How can an antibody cover a greasy patch while accommodating the charges scattered around it? That was the problem posed by ThiS, a bacterial thiamine biosynthesis protein. The site combined hydrophobic side chains on strands and loops with glutamates and an arginine, charged groups that are costly to bury without a partner.

The target sequence was: MIIVVNGKEVETSETGISIMGFINSKGLCPEQVVVEHNGQVVECEQWEQIKLQDNDHLEVLRFVGGG

The starting antibody Fv was: VH: QVQLVQSGAELKKPGASVKLSCKASGYIFTDHALSWVKQATGQGLEWIGEIAPRYDLTYYNEKFKGRATLTADKSTSTAYMELRSLRSEDSAVYFCARDEVFEKEVIWGTGTTVTVSS VL: DIQMTQSPSSLSASVGDRVTITCKASDHIDNHLAWYQQKPGQAPRLLISGASKLATGVPSRFSGSGTGKDYTLTISSLQPEDFATYYCQQDRKAPVTFGGGTKVEIK

Backbone model:
């Protein structure tokens, strides 16, 4: 599956991964980021229910920190 | 080469506003968020908020909500921070910083000194 | 907000000394901690990310450790260029917060 994250293509190993699953796979915590899925900001309470599909667009904003 | 070049020093009176700029180069401006950080003289660092330029998505530290406004101009690759109702406590160096979401790398701007004299 | 308590606020040391700086978070931050170095008139410089990962171009005399709420920056053999102020910073939760800083001065 290929999705677009922050303007760049990202290949995932399986279809059907949730937004929560994707964020966790990147070592990010829900409190660290704001997510926009296909043009809509999505609250972290929705992330487990939203399954990513081929060619989905994510914007992931991480707060500055380096941590 | 990624660079964040900030506007020059500002001298303001209490009650005025200031609008600081941060011009980005060396990367695709809409691919990264920019944060703003305050450092008062001889003090620590305080995060103001950040903006994602692609859709103008903003997030603010509660301490600055209502006084700070973050904007971005995609056509000039420039981020702005406006701070209203200035007080002497707002005298500080203000930095912009670019975060890298998936790599642990932060690029800092050159800093802008704001002096609010009463 | 997660408060970052940094100690000491200042210290004096000689070239070659081992220096340790501690940072305590008011809540668990799961190694989402950075260490910065700052010299007067300059922007902060990232030294350590993820509690223990050296940033690009940072000498191996710098190391970070810790878990949970308690973190340490160590400089194993202080060099002349290491006299600066050091800050810890968490980004586990917004707002991003910094420690109060530790000024390392020449003895």
């Amino acid at each position: 599956m290929i999705i677009v994250v922050n303007g760049k293509e990202v290949e995932t190993s399986e279809t059907g991964i949730s937004i929560m699953g994707f964020i966790n796979s990147k070592g990010l915590c829900p409190e660290q980021v704001v997510v926009e899925h296909n043009g809509q900001v999505v609250e972290c309470e929705q992330w487990e229910q939203i399954k990513l599909q081929d060619n989905d667009h994510l914007e992931v904003l991480r707060f500055v920190g380096g941590g | 080469q990624v660079q964040l070049v900030q506007s020059g020093a500002e001298l303001k009176k209490p009650g005025a506003s200031v609008k600081l700029s941060c011009k980005a180069s060396g990367y695709i401006f809409t691919d990264h968020a920019l944060s703003w950080v305050k450092q008062a003289t001889g003090q620590g660092l305080e995060w103001i908020g950040e903006i994602a330029p692609r859709y103008d998505l903003t997030y603010y530290n509660e301490k600055f909500k209502g006084r700070a406004t973050l904007t971005a101009d995609k056509s000039t690759s420039t981020a702005y921070m406006e701070l209203r109702s200035l007080r002497s406590e707002d005298s500080a160096v203000y930095f912009c910083a670019r975060d890298e979401v998936f790599e642990k790398e932060v690029i800092w701007g050159t800093g802008t000194t704001v002096t609010v004299s009463s | 907000d997660i408060q970052m308590t940094q100690s000491p606020s200042s210290l004096s040391a000689s070239v070659g000394d081992r220096v340790t700086i501690t940072c305590k978070a008011s809540d668990h931050i799961d190694n989402h901690l950075a260490w910065y170095q700052q010299k007067p008139g300059q922007a902060p410089r990232l030294l350590i990310s993820g509690a223990s990962k050296l940033a690009t171009g940072v000498p191996s005399r710098f190391s970070g450790s810790g878990t949970g709420k308690d973190y340490t920056l160590t400089i194993s053999s202080l060099q002349p260029e290491d006299f600066a102020t050091y800050y810890c910073q968490q980004d586990r939760k917004a707002p991003v917060t910094f420690g109060g800083g530790t000024k390392v001065e020449i003895k």

Numbering ran sequentially along each chain, rather than by an antibody convention. Every structure and change in binding described here was computed, not measured. Each candidate added one mutation to the baseline, the best design up to that point.

## Light-chain R92F

With light-chain R92F, in CDR-L3, predicted affinity decreased. The arginine had packed against target C29 and formed a salt bridge with target E31. Phenylalanine could not pair with that acid, which may have contributed, but the candidate had no reliable pose to inspect. Arginine stayed.

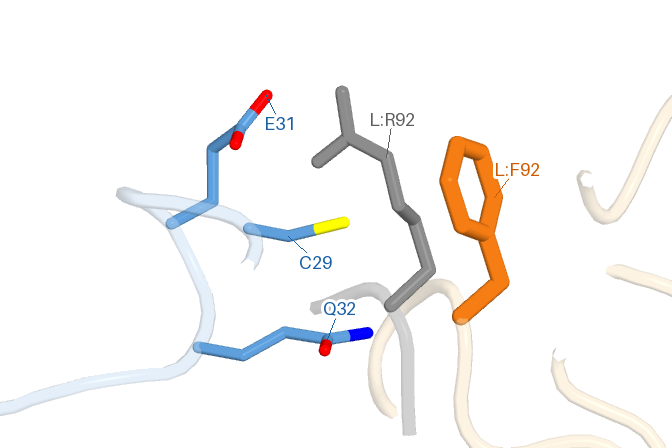
Light-chain R92F beside target C29, E31 and Q32, with the old side chain gray, the new one orange and target residues blue. Throughout, dashed lines are the polar contacts of just the one model drawn; some don't hold up in repeat predictions, and the text doesn't count them.

## Light-chain N31H

Light-chain N31H, in CDR-L1, left predicted affinity about the same. Asparagine and histidine both merely grazed target G67, so the ring had little to work with. Elsewhere, heavy-chain E50 gained a hydrogen bond to the backbone of target F63, but the baseline stood.

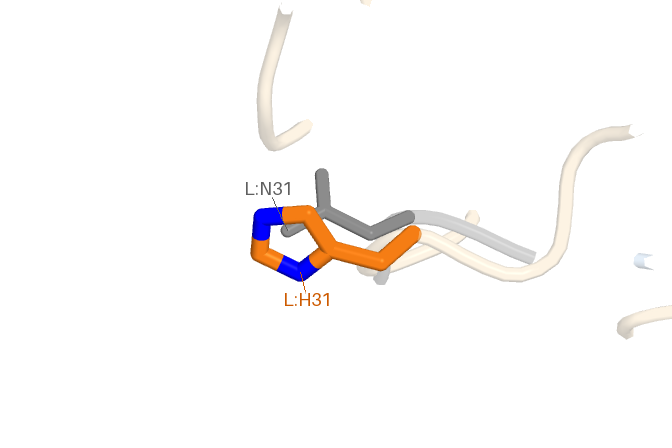
Light-chain N31H, with no target residue close enough to draw.

## Light-chain V96Y

Predicted affinity held steady with light-chain V96Y, in CDR-L3. Valine had packed against target F63; tyrosine, in a shifted pose, lay against target V64 and hydrogen-bonded to Q32. Heavy-chain S35 and D99 lost their packing on target V64, and heavy-chain D31 came near the like charge of target E59. Gains and losses apparently balanced, and valine was retained.

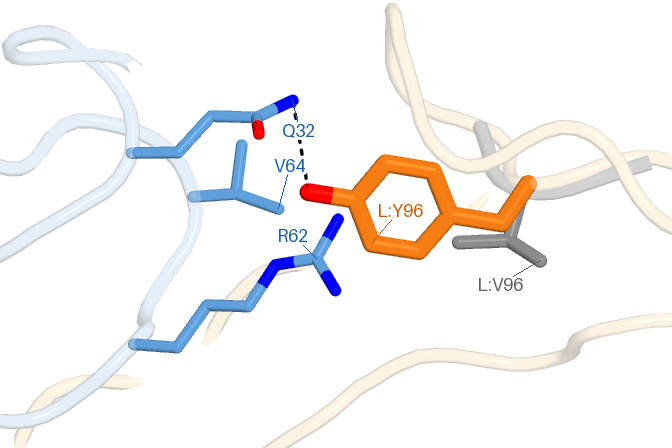
Light-chain V96Y with target Q32, R62 and V64, the old binder laid onto the new pose.

## Light-chain N31R

Light-chain N31R made no appreciable difference to predicted affinity. Where asparagine had brushed target G67, arginine found no lasting contact, and light-chain Q89 lost its packing on target G65. As with histidine, the position seemed too peripheral to matter, and the mutation was dropped.

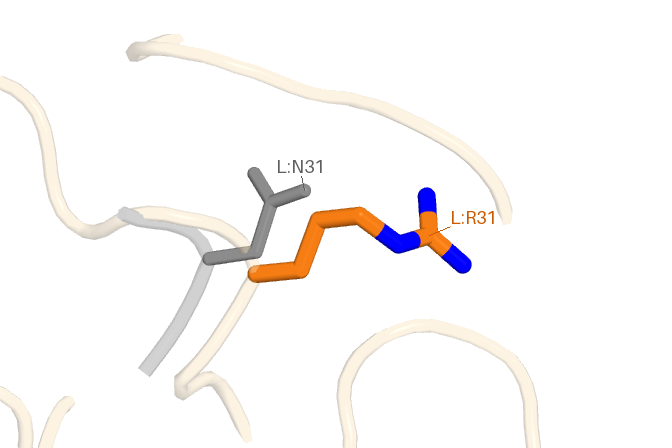
Light-chain N31R, with no target residue within drawing range.

## Heavy-chain D31S

Heavy-chain D31S, in CDR-H1, produced a large increase in predicted affinity and became the baseline. Aspartate had skimmed target N6, G7 and K8; serine sat lightly by target E59, V60 and L61. The pose shifted, and heavy-chain E50 gained packing on target V64 and hydrogen bonds to the backbone of V64 and G65. Heavy-chain R54 and Y55 gave up contacts with target E59, and heavy-chain S35 left target V64.

Why so much from so marginal a residue? Plausibly, removing a negative charge near target E59 let the whole antibody settle more favorably.

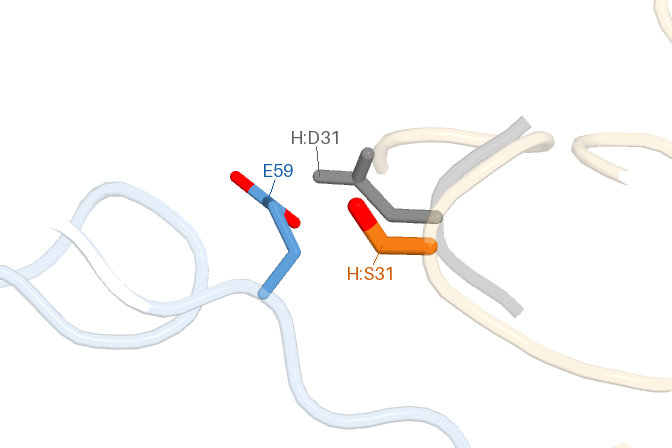
Heavy-chain D31S with target E59, the old binder laid onto the new pose.

## Light-chain H32W

Predicted affinity increased with light-chain H32W, in CDR-L1. In the current pose, histidine had packed against target C29, and tryptophan extended that contact to L28 and R62. The broader ring probably buried enough surface to outweigh the loss of a salt bridge from heavy-chain D99 to target R62 and a hydrogen bond from the light-chain D91 backbone to target Q32. Tryptophan was carried forward.

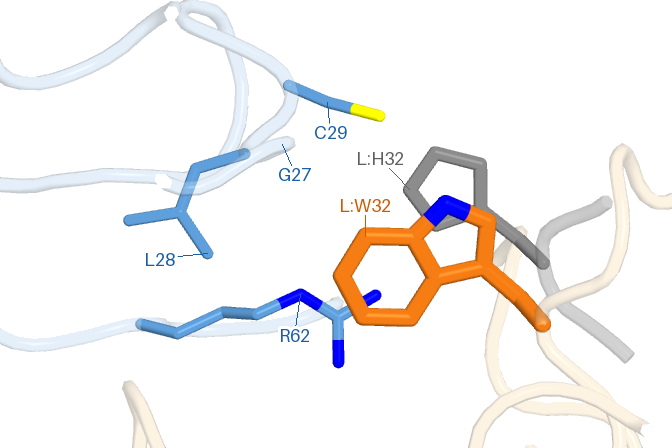
Light-chain H32W with target G27, L28, C29 and R62.

## Heavy-chain S31R

Heavy-chain S31R increased predicted affinity and joined the baseline. In the latest model, serine had hydrogen-bonded to target E59. Arginine formed a salt bridge there and also reached target N6, packing against it and hydrogen-bonding to its backbone. The progression from acidic to neutral to basic suggested that this position benefited from complementing the glutamate.

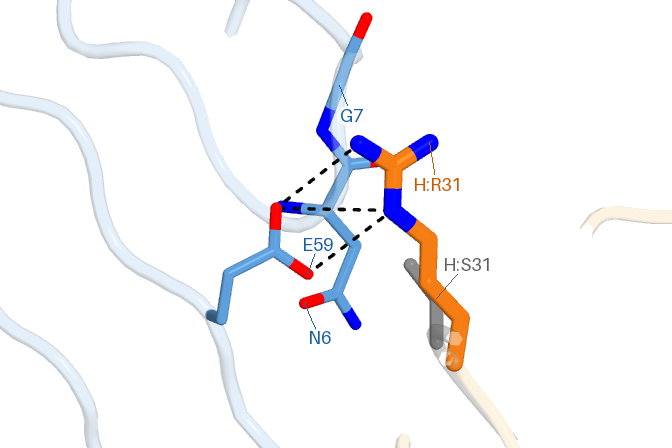
Heavy-chain S31R with target N6, G7 and E59.

## Light-chain D91P

Light-chain D91P, in CDR-L3, brought a decrease in predicted affinity. Aspartate had held target R62 through both a salt bridge and a backbone hydrogen bond, and proline kept only the latter. Heavy-chain F102 also lost its packing on target V60. The missing charge partner was a likely cause, though proline may also have constrained the loop. Aspartate remained.

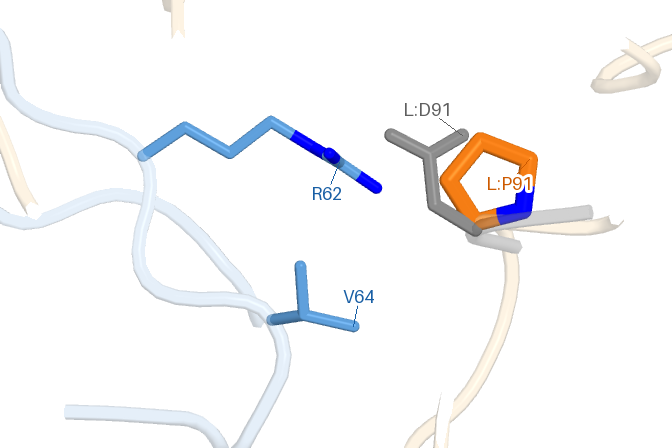
Light-chain D91P with target R62 and V64.

## Heavy-chain A33F

For heavy-chain A33F, in CDR-H1, predicted affinity decreased. Alanine had made only faint contact with target L61, R62 and F63. Phenylalanine packed against the latter two, but heavy-chain F102 lost contact with target L28. The added bulk may have disturbed the neighboring fit, and alanine was kept.

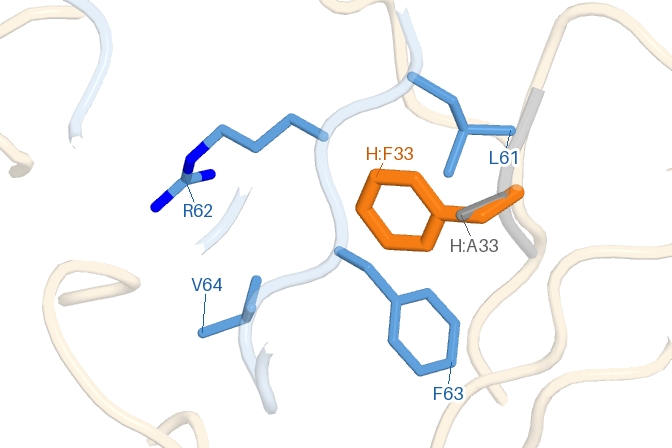
Heavy-chain A33F with target L61, R62, F63 and V64.

## Light-chain K93L

Light-chain K93L, in CDR-L3, left predicted affinity essentially unchanged. Lysine and leucine each only brushed target Q32 and V64, so trading charge for a hydrophobic group apparently meant little here. The baseline kept its lysine.

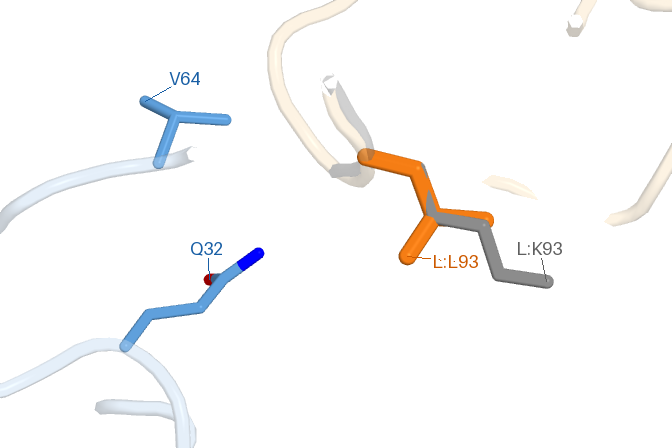
Light-chain K93L with target Q32 and V64.

## Heavy-chain L57Y

There was no clear change in predicted affinity with heavy-chain L57Y, in CDR-H2. Tyrosine preserved leucine's packing on target F63 and added V34, while heavy-chain V101 gained contact with target L61. The contacts did not explain why this extra packing earned nothing. Leucine stayed.

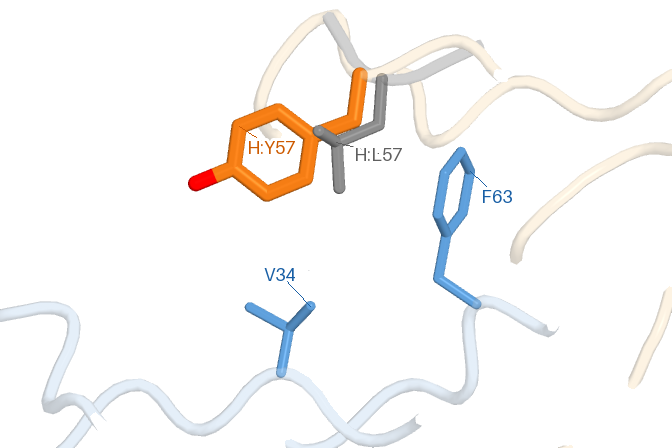
Heavy-chain L57Y with target V34 and F63.

## Light-chain K93R

After light-chain K93R, predicted affinity was much as before. Arginine, like lysine, only skirted target Q32 and V64, and neither offered an acidic partner. Together with leucine, this suggested a tolerant edge position. The mutation was not adopted.

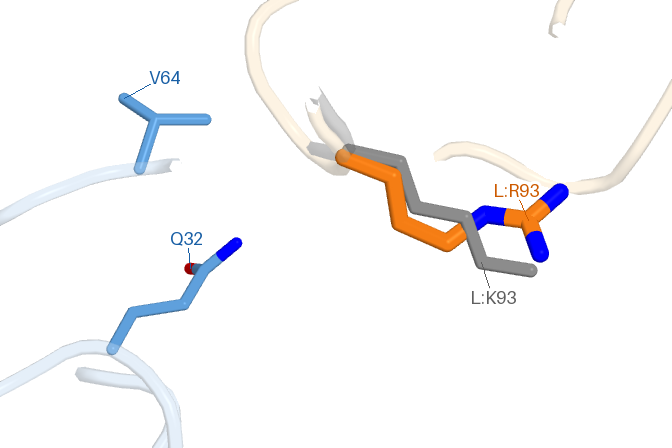
Light-chain K93R with target Q32 and V64.

## Heavy-chain L57I

Heavy-chain L57I had little effect on predicted affinity. Isoleucine packed against target F63 just as leucine had. Hydrophobic cover of that ring seemed to suffice, whether aliphatic or aromatic, and the baseline was unchanged.

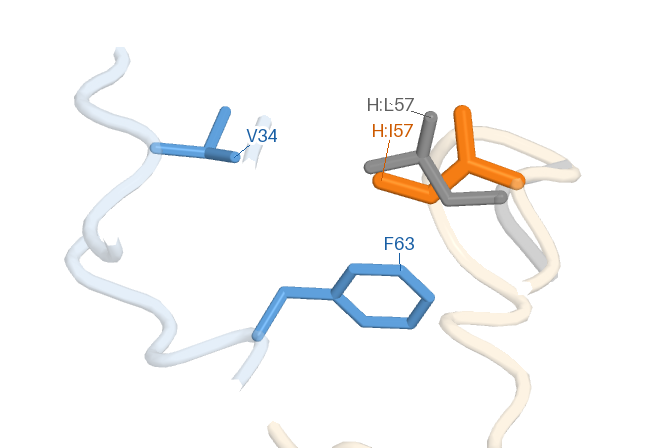
Heavy-chain L57I with target V34 and F63.

## Light-chain W32E

With light-chain W32E, predicted affinity stayed level. Tryptophan's packing on target L28, C29 and R62 gave way to a salt bridge with R62 and a hydrogen bond to Q32. Heavy-chain D99 and light-chain D91 recovered the bonds lost when tryptophan arrived, although light-chain R92 lost its packing on target C29. A polar network could apparently substitute for a broad ring. Tryptophan remained in the baseline.

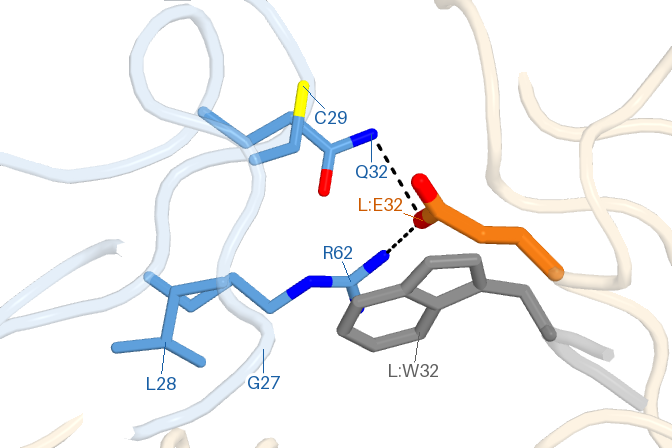
Light-chain W32E with target G27, L28, C29, Q32 and R62.

## Heavy-chain R54K

Heavy-chain R54K, in CDR-H2, neither increased nor decreased predicted affinity appreciably. Lysine kept the salt bridge to target E36 but lost arginine's packing on target E59, suggesting that the charge pairing mattered more. Arginine was retained.

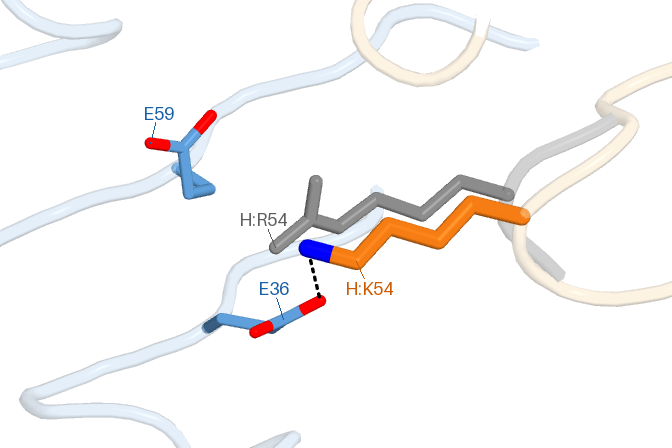
Heavy-chain R54K with target E36 and E59.

## What the site favored

The best design carried heavy-chain D31R, reached through serine, and light-chain H32W. It had a confidently modelled interface and a large increase in predicted affinity over the start.

Its sequence was: VH: QVQLVQSGAELKKPGASVKLSCKASGYIFTRHALSWVKQATGQGLEWIGEIAPRYDLTYYNEKFKGRATLTADKSTSTAYMELRSLRSEDSAVYFCARDEVFEKEVIWGTGTTVTVSS VL: DIQMTQSPSSLSASVGDRVTITCKASDHIDNWLAWYQQKPGQAPRLLISGASKLATGVPSRFSGSGTGKDYTLTISSLQPEDFATYYCQQDRKAPVTFGGGTKVEIK

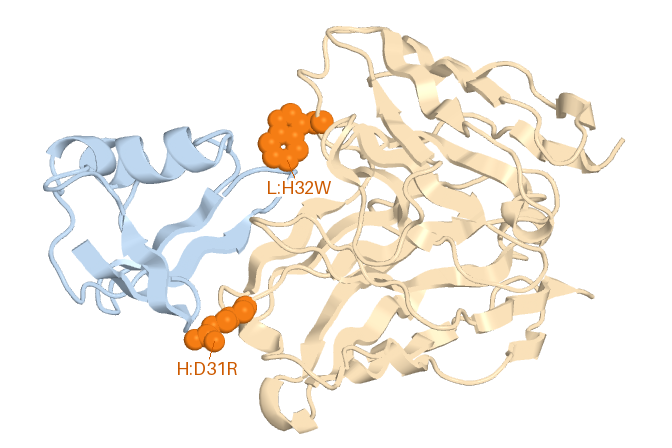
The final complex, with the target pale blue, the binder pale orange and side chains that differ from the start as orange spheres.

The predictions favored matching the site's charges: arginine at heavy-chain 31 for target E59, either arginine or lysine at heavy-chain 54 for target E36, aspartate at light-chain 91 for target R62, and arginine at light-chain 92 for target E31. Light-chain 32 did comparably well with tryptophan packing or glutamate bonding around target R62.

The hydrophobic surface called for nonpolar cover. Leucine, isoleucine or tyrosine served at heavy-chain 57, over target F63. Heavy-chain V101 and F102 covered the patch around target L28 and V60, Y55 lay over target V34, V41 and L61, and E50 bonded to the backbone of target V64 and G65. These heavy-chain residues were never varied, so their importance rested on the modelled contacts alone.

The predictions argued against an acid at heavy-chain 31, a bulky ring at heavy-chain 33, proline at light-chain 91 and phenylalanine at light-chain 92. The mutations tried at light-chain 31 and 93 offered little. Overall, they favored giving the target's charges suitable partners and adding bulk only where the surrounding fit could accommodate it.